Researcher: A lone arginine stands among the acidic and greasy side chains of this mostly helical site. The target is a DUF465 domain-containing protein from Hyphomonadaceae, possibly just one domain of it, and the binder is a nanobody, numbered sequentially along its chain.

Target: MAHSFAGLAGEFPTAVPEIFELASIDPVFAHLAEAFEEITQVLAEAETSIEDVTPQDRRALEARRAELRAQLYTALCNVTGDDRWCDEAAAGTEGPSPPPLPRRSAA

Starting nanobody: QVQLQESGGGLVQPGGSLRLSCAASGTYSRLYLAGWYRQAPGKERELVASITSRGRTRYAESVEGRFTISRDNVKNTLYLQMNSLKPEDTAMYYCRDEIFGSWGQGTQVTVSS

Folding the sequences together gives this model.
């Protein structure tokens, strides 16, 4: 069975190897990534009337996607120490503020 | 909020079959990503199978080829067909809404001579 994280990989194309590697060894990360991708697809299909999604469900799905995004970037940050993931995780929790300086050097 | 109710568990001989059901109700119009988990005594709860609203499925290696997850979107019900059951399949089986993390109460499956 092929895994597809096109939504997440599309946001950060330079993270594709890290996403696939972490998903292959961490079932919790793989689960969160799959949930994020499914919500992204459902919301995209609702925009084109392919999916029948109520306004209440849409709001809940959008909120959950934001939670999952933050969790995924936190996981990538913890594993890699890479400013790209750490900055993005911080932006997801702090809103539009610029991310802080890197808190650890790259390995 | 989604409420999940499992049914269909029981005692079965090795090699037998069972079909589990999970009826979903509540605020959301459907299960967008859902799955079956199991927990054997003394072990952690593990994912057995999952399915998307469009019907894409995933299975744990230990059950692939023997178990089939399916769904009825009209009834908002999730199913697990379990064939060729083995004693190591003995566990409490739970359904879960994978988007929001809601769990059912569980249904016991016991495979024993």
């Amino acid at each position: 069975m092929a895994h597809s994280f096109a939504g997440l990989a599309g946001e950060f194309p330079t993270a594709v190897p890290e996403i696939f590697e972490l998903a292959s060894i961490d079932p919790v990360f793989a689960h969160l990534a799959e949930a994020f991708e499914e919500i992204t697809q459902v919301l995209a299909e609702a925009e084109t009337s392919i999916e029948d999604v109520t306004p209440q469900d849409r709001r809940a799905l959008e909120a959950r996607r934001a939670e999952l995004r933050a969790q995924l970037y936190t996981a990538l940050c913890n594993v890699t120490g890479d400013d790209r993931w750490c900055d993005e995780a911080a932006a997801g929790t702090e809103g539009p503020s610029p991310p802080p300086l890197p808190r650890r050097s790259a390995a | 909020q989604v409420q999940l109710q499992e049914s269909g568990g029981g005692l079965v001989q090795p090699g037998g079959s069972l079909r589990l059901s999970c009826a979903a109700s509540g605020t959301y119009s459907r299960l967008y990503l859902a799955g079956w988990y199991r927990q054997a005594p003394g072990k952690e709860r593990e994912l057995v199978a999952s399915i998307t609203s469009r019907g894409r499925t995933r299975y744990a290696e230990s059950v692939e080829g023997r178990f089939t997850i399916s769904r009825d979107n009209v009834k908002n019900t999730l199913y697990l067909q379990m064939n060729s059951l083995k004693p190591e399949d003995t566990a409490m089986y739970y359904c879960r809404d994978e988007i929001f993390g809601s769990w059912g109460q569980g249904t016991q499956v016991t495979v024993s001579s």

How does it sit there?

Modeller: All structures and binding changes here are computed predictions, not observations. The binder's CDR1 reaches the target's Val42, Glu51 and Asp57. CDR2 pairs arginines with the target's Glu34 and Glu45, while CDR3 lies against its Ile39, Ala60, Leu61 and that arginine, Arg64. This design is our initial reference, the best so far, on which each mutant is built.

Researcher: What happens if the binder changes Thr27 to Asp, Ser50 to Arg and Phe100 to Ile?

Modeller: The mutant ranks about level, so the reference stays. Arg50 adds a salt bridge to the target's Glu34. However, Asp27 only grazes the target's Gln56, where threonine rested, and Ile100 gives up the ring's contact with the target's Ala60 and Leu61. Gains and losses may cancel.

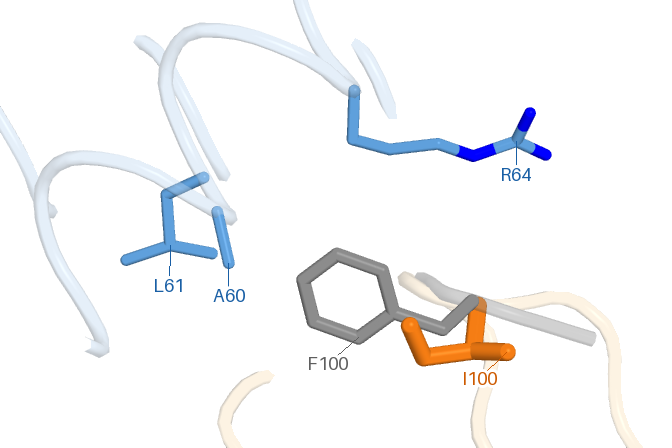
Phe100 to Ile near the target's Ala60, Leu61 and Arg64, with the old side chain gray, the new one orange and target residues blue. Each close-up shows one of several predicted models, with close polar atoms joined by dashes; a bond that most other predictions lack is treated as absent in the text.

Researcher: And Ile99 to Val, in the binder's CDR3?

Modeller: The calculation has no real preference, and Ile99 remains. Valine, a carbon shorter, no longer reaches the target's Ala35, but keeps the contact with its Ile39 and the backbone hydrogen bond to its Arg64. That extra reach seems dispensable here.

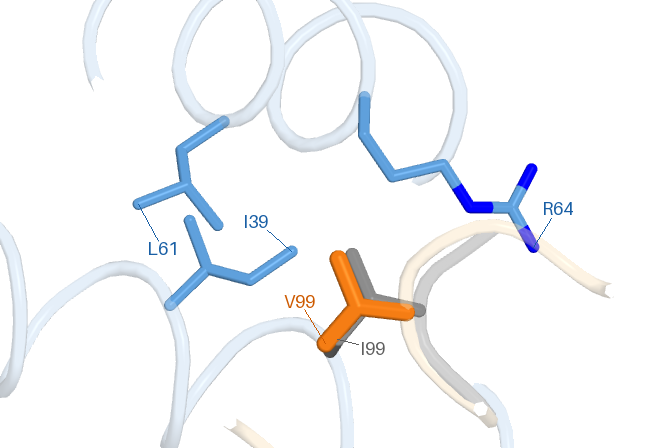
Ile99 to Val by the target's Ile39, Leu61 and Arg64, with the old binder laid onto the new pose.

Researcher: What about Tyr28 to Arg with Tyr32 to Trp, both in the binder's CDR1?

Modeller: That is a predicted gain, and it becomes the reference. Trp32 covers the target's Val42, Asp57 and Leu61 as tyrosine did, without the hydrogen bond to Asp57. Arg28 keeps the target's Ala60 but leaves Asp57. The broader ring may bury more greasy surface, though this mutant cannot separate the changes.

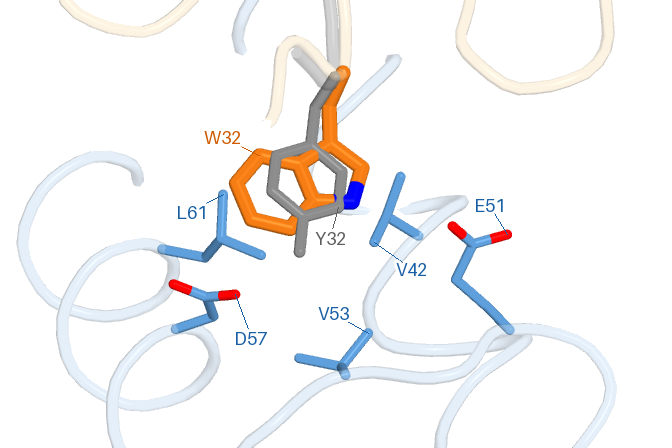
Tyr32 to Trp among the target's Val42, Glu51, Val53, Asp57 and Leu61.

Researcher: Suppose the binder takes Trp32 to Asn and Phe100 to Ile.

Modeller: It ranks far worse, and the prediction cannot place it reliably. Both rings lay against the target's Leu61, with Trp32 also on its Val42 and Phe100 on its Ala60 and Arg64. Removing them together plausibly leaves that patch poorly covered.

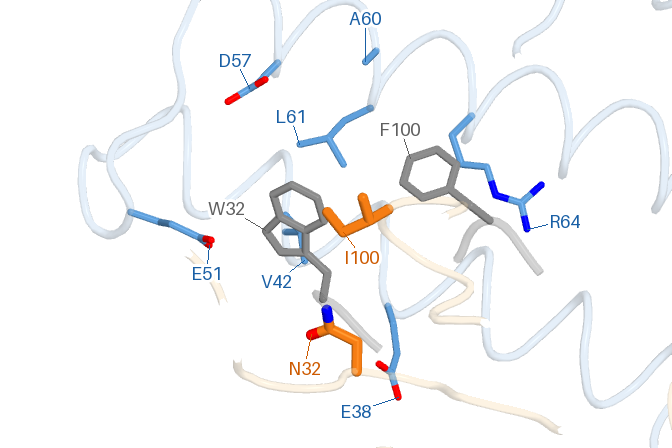
Trp32 to Asn and Phe100 to Ile, with the target's Val42, Asp57, Ala60, Leu61 and Arg64.

Researcher: How about the binder's Arg30 to Tyr, Ser53 to Glu and Arg58 to His?

Modeller: The calculation strongly disfavors it and finds no dependable binding position. The arginines formed salt bridges with the target's Glu51 and Glu34, and Ser53 hydrogen-bonded to its Glu38. Trading positive charges away while adding a negative one probably suits this acidic face badly.

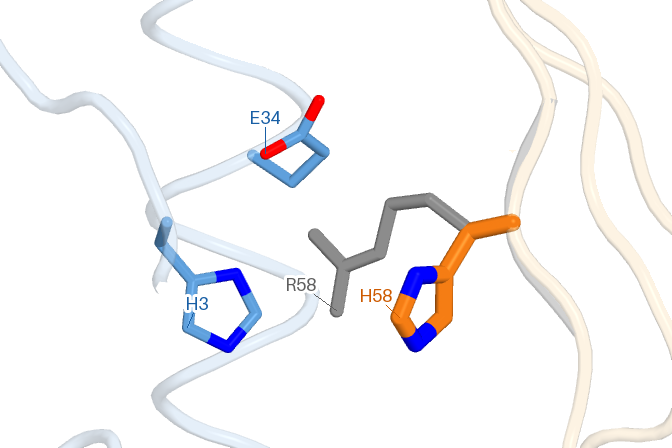
Arg58 to His near the target's His3 and Glu34, with the mutant laid onto the earlier pose.

Researcher: And Arg30 to Thr, Leu33 to Thr and Ile99 to Val in the binder?

Modeller: A large predicted loss, with the placement uncertain. Threonine cannot replace Arg30's salt bridge to the target's Glu51, and offers less greasy surface than Leu33 did to its Glu34 and Ala35. Val99 was tolerated alone earlier, which casts suspicion on the threonines or the combination.

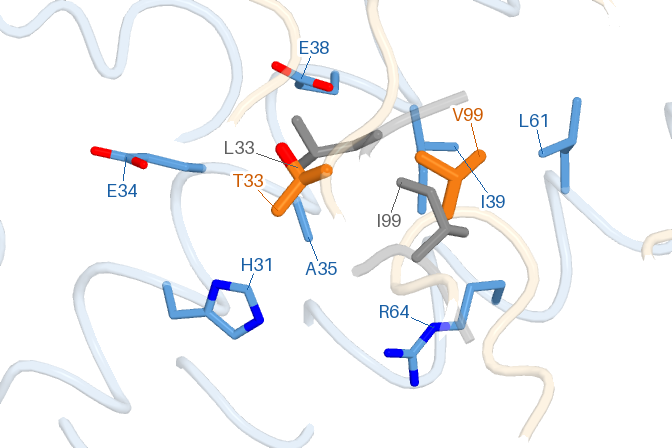
Ile99 to Val and Leu33 to Thr, with the target's Glu34, Ala35, Glu38, Ile39 and Arg64.

Researcher: What does the binder's Arg30 to Lys do alone?

Modeller: It comes out even, so Arg30 stays. Lysine keeps the salt bridge to the target's Glu51, although the binder's Leu33 slips off the target's Ala35. Either positive side chain seems to serve in this pose.

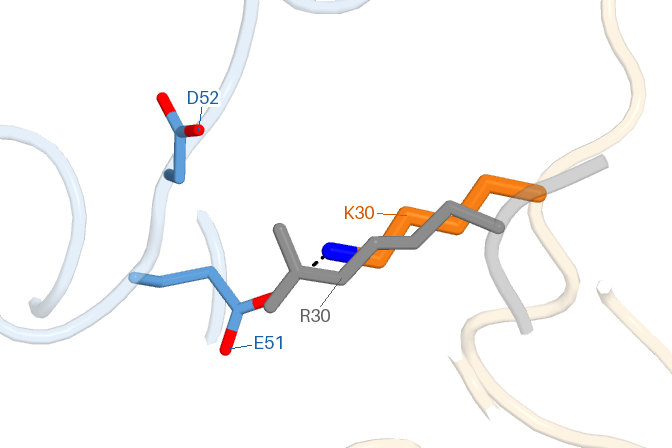
Arg30 to Lys beside the target's Glu51 and Asp52.

Researcher: Take the binder's Leu33 to Tyr with Ile99 to Val.

Modeller: This comes out behind in the prediction. Tyr33 touches more than leucine did, adding the target's Glu38 and a hydrogen bond to its His31, but the binder shifts. Val99 lacks the backbone bond to the target's Arg64, Trp32 leaves the target's Asp57 and Leu61, and the binder's Arg96 approaches Arg64, a like charge. The bulky ring may be displacing more useful contacts.

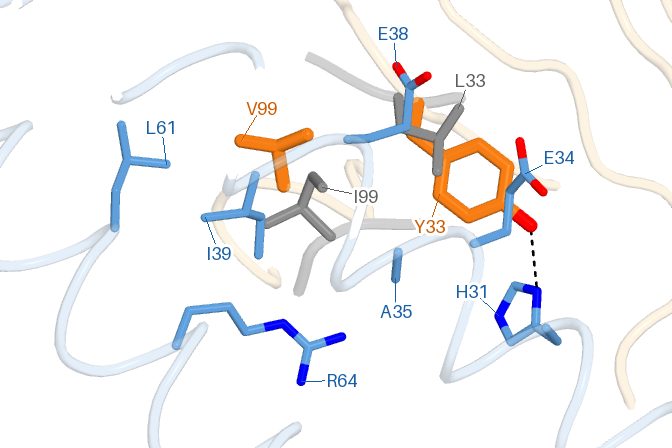
Ile99 to Val and Leu33 to Tyr, with the target's His31, Glu34, Ala35, Ile39 and Arg64.

Researcher: What of Ala34 to Val, in the binder's CDR1?

Modeller: It ranks worse, and the reference keeps alanine. Neither side chain has a lasting contact with the target. The binder's Arg28 swaps its contact with the target's Ala60 for a salt bridge to Asp57, but the contacts don't clearly explain the loss.

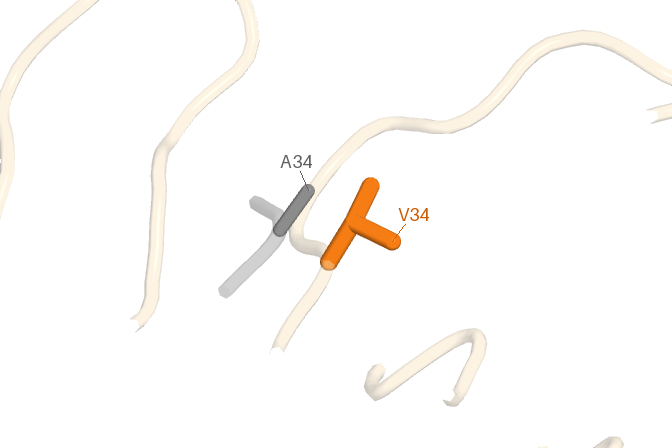
Ala34 to Val, with no target residue close enough to be drawn.

Researcher: And Arg56 to Ser with Arg58 to Met, in the binder's CDR2?

Modeller: The mutant falls far behind in the prediction and docks differently. Both arginines formed salt bridges with the target's Glu34, and Arg58 also hydrogen-bonded to its His3. Now Ser56 merely brushes the surface, while Met58 rests on the target's Val28 and His31. That greasy contact apparently cannot replace the charge pairing.

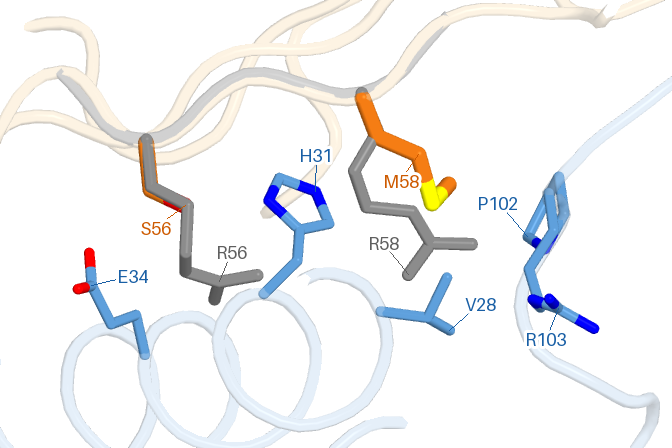
Arg58 to Met and Arg56 to Ser near the target's Val28, His31 and Glu34, with the old binder laid onto the new pose.

Researcher: Consider the binder's Arg30 to Lys, Trp32 to Asn and Glu98 to Asp.

Modeller: It is heavily disfavored by the calculation. Lys30 still pairs with the target's Glu51, and Asp98 gains a hydrogen bond to its His31. But Asn32 hardly reaches the target's Val42 and abandons Leu61, and as the pose moves, the binder's Arg54 loses the target's Glu45. The vacated tryptophan patch may be the main cost.

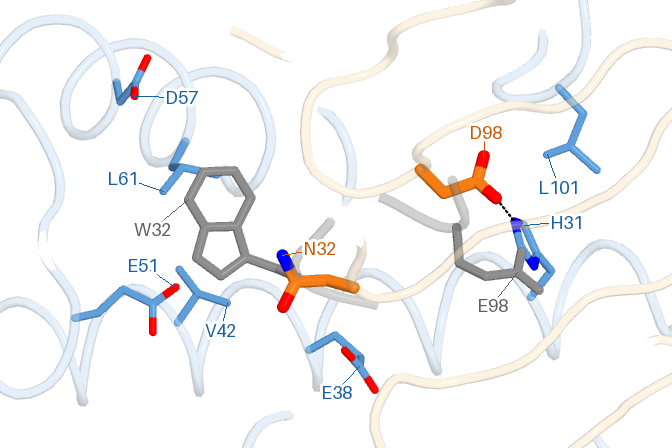
Trp32 to Asn and Glu98 to Asp, with the target's His31, Glu38, Val42 and Leu61.

Researcher: What about Arg28 to Ser, Arg58 to His and Ile99 to Thr in the binder?

Modeller: That ranks much worse, with no trustworthy arrangement to inspect. Arg28 lay against the target's Ala60, Arg58 paired with its Glu34, and Ile99 covered its Ala35 and Ile39. Losing positive charge and putting a hydroxyl by a greasy patch could both hurt.

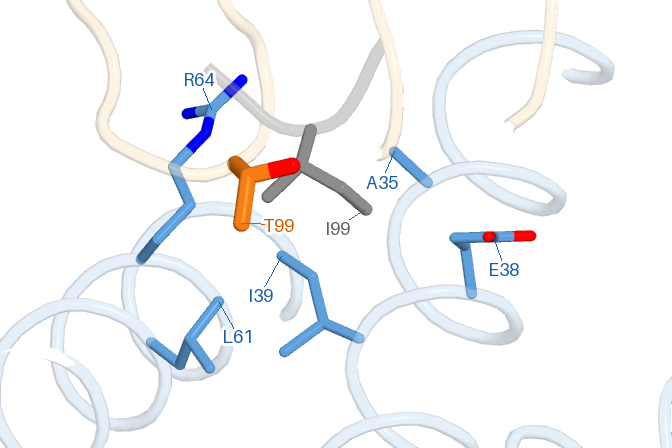
Ile99 to Thr among the target's Ala35, Glu38, Ile39, Leu61 and Arg64.

Researcher: And the binder's Leu33 to Ala?

Modeller: The calculation favors it, making it the new reference. Leucine lay against the target's Glu34 and Ala35, whereas alanine touches its Glu38. The binder's Ser53 gains a backbone hydrogen bond to that glutamate, although Ile99 leaves the target's Ala35. A small side chain probably lets the loops settle closer to the helix.

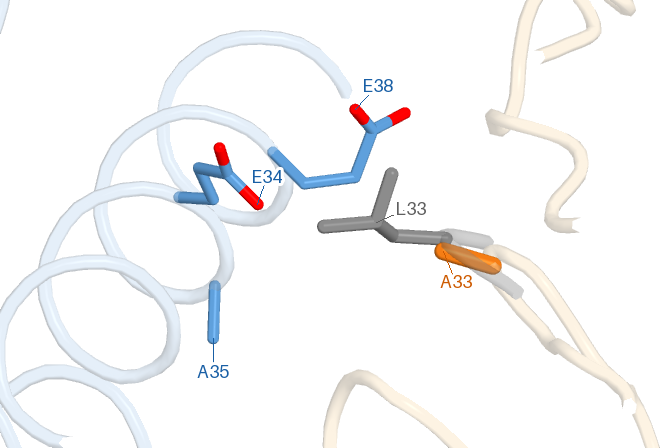
Leu33 to Ala beside the target's Glu34, Ala35 and Glu38.

Researcher: From there, what do the binder's Arg30 to Lys and Trp32 to Asn give?

Modeller: A large predicted loss. The binder shifts, with Lys30 missing arginine's bonds to the target's Glu51 and Asp52, and Asn32 only skimming its Glu38. The binder's Leu47 and Ser50 find the target's His31, but that apparently does not make up for leaving Val42, Leu61 and Glu45.

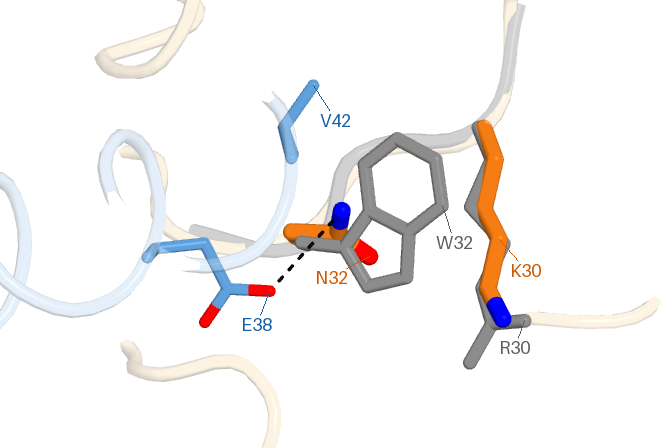
Trp32 to Asn and Arg30 to Lys near the target's Glu38 and Val42, with the old binder laid onto the new pose.

Researcher: What if the binder takes Arg30 to Ser, Trp32 to Ser and Thr52 to Ser?

Modeller: It comes out far behind in the prediction, in a shifted pose. Ser32 hydrogen-bonds to the target's Glu38, but Ser30 has no persistent partner, and Ser52 loses threonine's contact with that glutamate. The serines seem too short to replace the salt bridge to the target's Glu51 or cover its Val42.

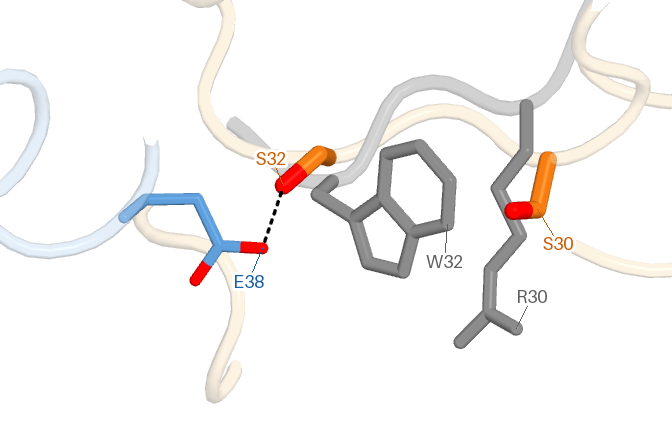
Trp32 to Ser and Arg30 to Ser near the target's Glu38, with the old binder laid onto the new pose.

Researcher: How does the binder's Arg28 to Tyr fare?

Modeller: It ranks about the same, so the reference keeps Arg28. Either side chain rests on the target's Ala60, so charge seems unimportant there. This suggests that Trp32 supplied the earlier paired gain, although position 33 has changed since.

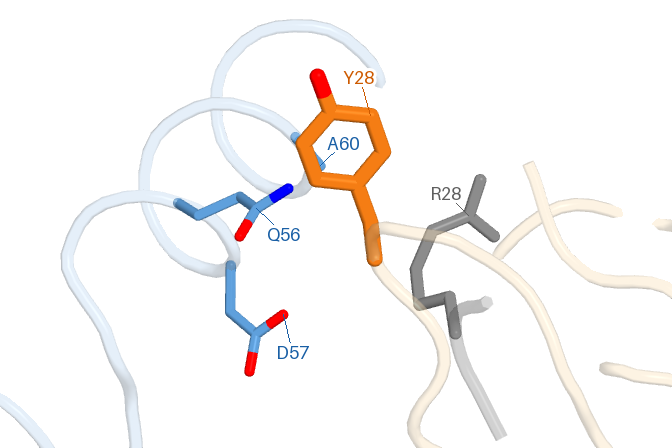
Arg28 to Tyr near the target's Gln56, Asp57 and Ala60.

Researcher: And the binder's Thr52 to Ile, Ile99 to Gln and Phe100 to Trp?

Modeller: The calculation disfavors this strongly and leaves the docking unresolved. Thr52 touched the target's Glu38, Ile99 its Ile39, and Phe100 its Ala60, Leu61 and Arg64. A polar amide on greasy surface or crowding by the larger residues could be responsible.

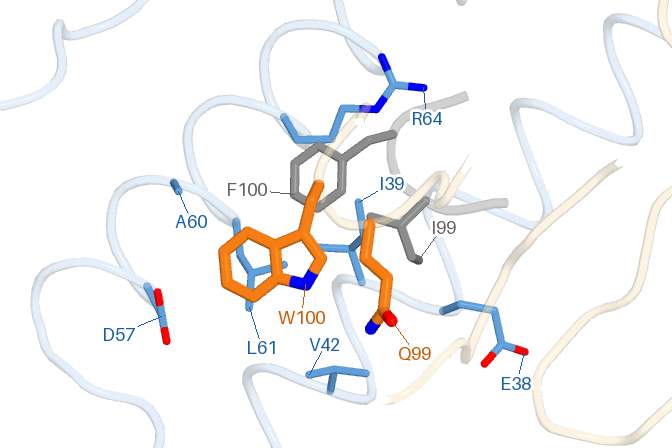
Ile99 to Gln and Phe100 to Trp, with the target's Glu38, Ile39, Ala60, Leu61 and Arg64.

Researcher: What about Arg28 to Tyr, Trp32 to Asn and Ala34 to Val in the binder?

Modeller: This comes out ahead in the prediction and becomes the reference. The pose shifts, and Tyr28 lies on the target's Val42, Glu51 and Val53, hydrogen-bonding to Glu51. Asn32 rests against the target's Glu38, Val34 grazes its His31, and the binder's Gln1 and Thr27 hydrogen-bond to its Asp57. Tyrosine seems to take over tryptophan's role at Val42, which could explain why Asn32 is accommodated here, unlike in the mutants with Arg28. Tyr28 alone was neutral and Val34 alone ranked worse earlier, so the credit belongs to the combination.

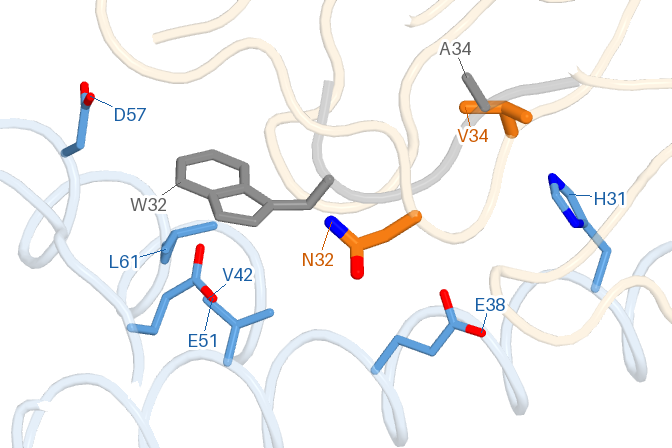
Trp32 to Asn and Ala34 to Val, with the target's His31, Glu38, Val42, Glu51 and Leu61.

Researcher: Which design is best overall?

Modeller: That last mutant, which ranks far better than the start, with moderate confidence in its predicted interface. Its net changes are Tyr32 to Asn, Leu33 to Ala and Ala34 to Val.

Final nanobody: QVQLQESGGGLVQPGGSLRLSCAASGTYSRLNAVGWYRQAPGKERELVASITSRGRTRYAESVEGRFTISRDNVKNTLYLQMNSLKPEDTAMYYCRDEIFGSWGQGTQVTVSS

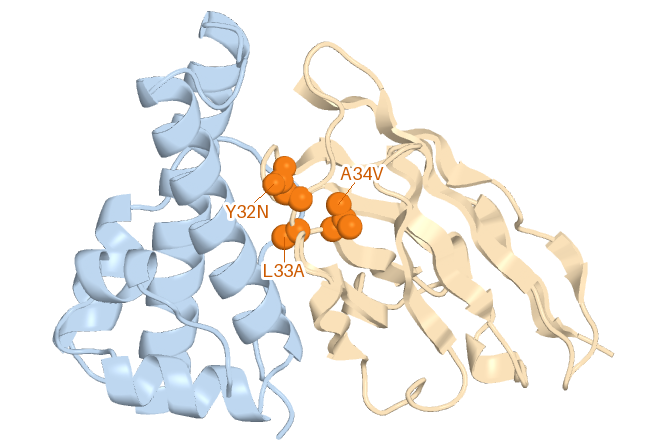
The final complex, with the target pale blue, the binder pale orange and side chains that differ from the start as orange spheres.

Researcher: So what does this target want from a binder?

Modeller: The predictions favor positive side chains facing its acids: the binder's Arg30 at the target's Glu51, and Arg56 and Arg58 at its Glu34. They favor an aromatic ring over the target's Val42, from either Trp32 or, in the shifted pose, Tyr28. A small residue at binder position 33 suits the helix near the target's Glu38, which hydrogen-bonds with the binder's Ser53. In CDR3, the favored design keeps greasy Ile99 and Phe100 against the target's Ile39, Ala60 and Leu61, while Glu98 pairs with its Arg64.

The calculation disfavors mutants that strip positive charge from those salt bridges, put a bulky ring at binder position 33 or a polar side chain at 99, or remove Trp32 with no other ring covering the target's Val42. Most of those warnings come from combined changes, so they apply to patterns more firmly than to single residues.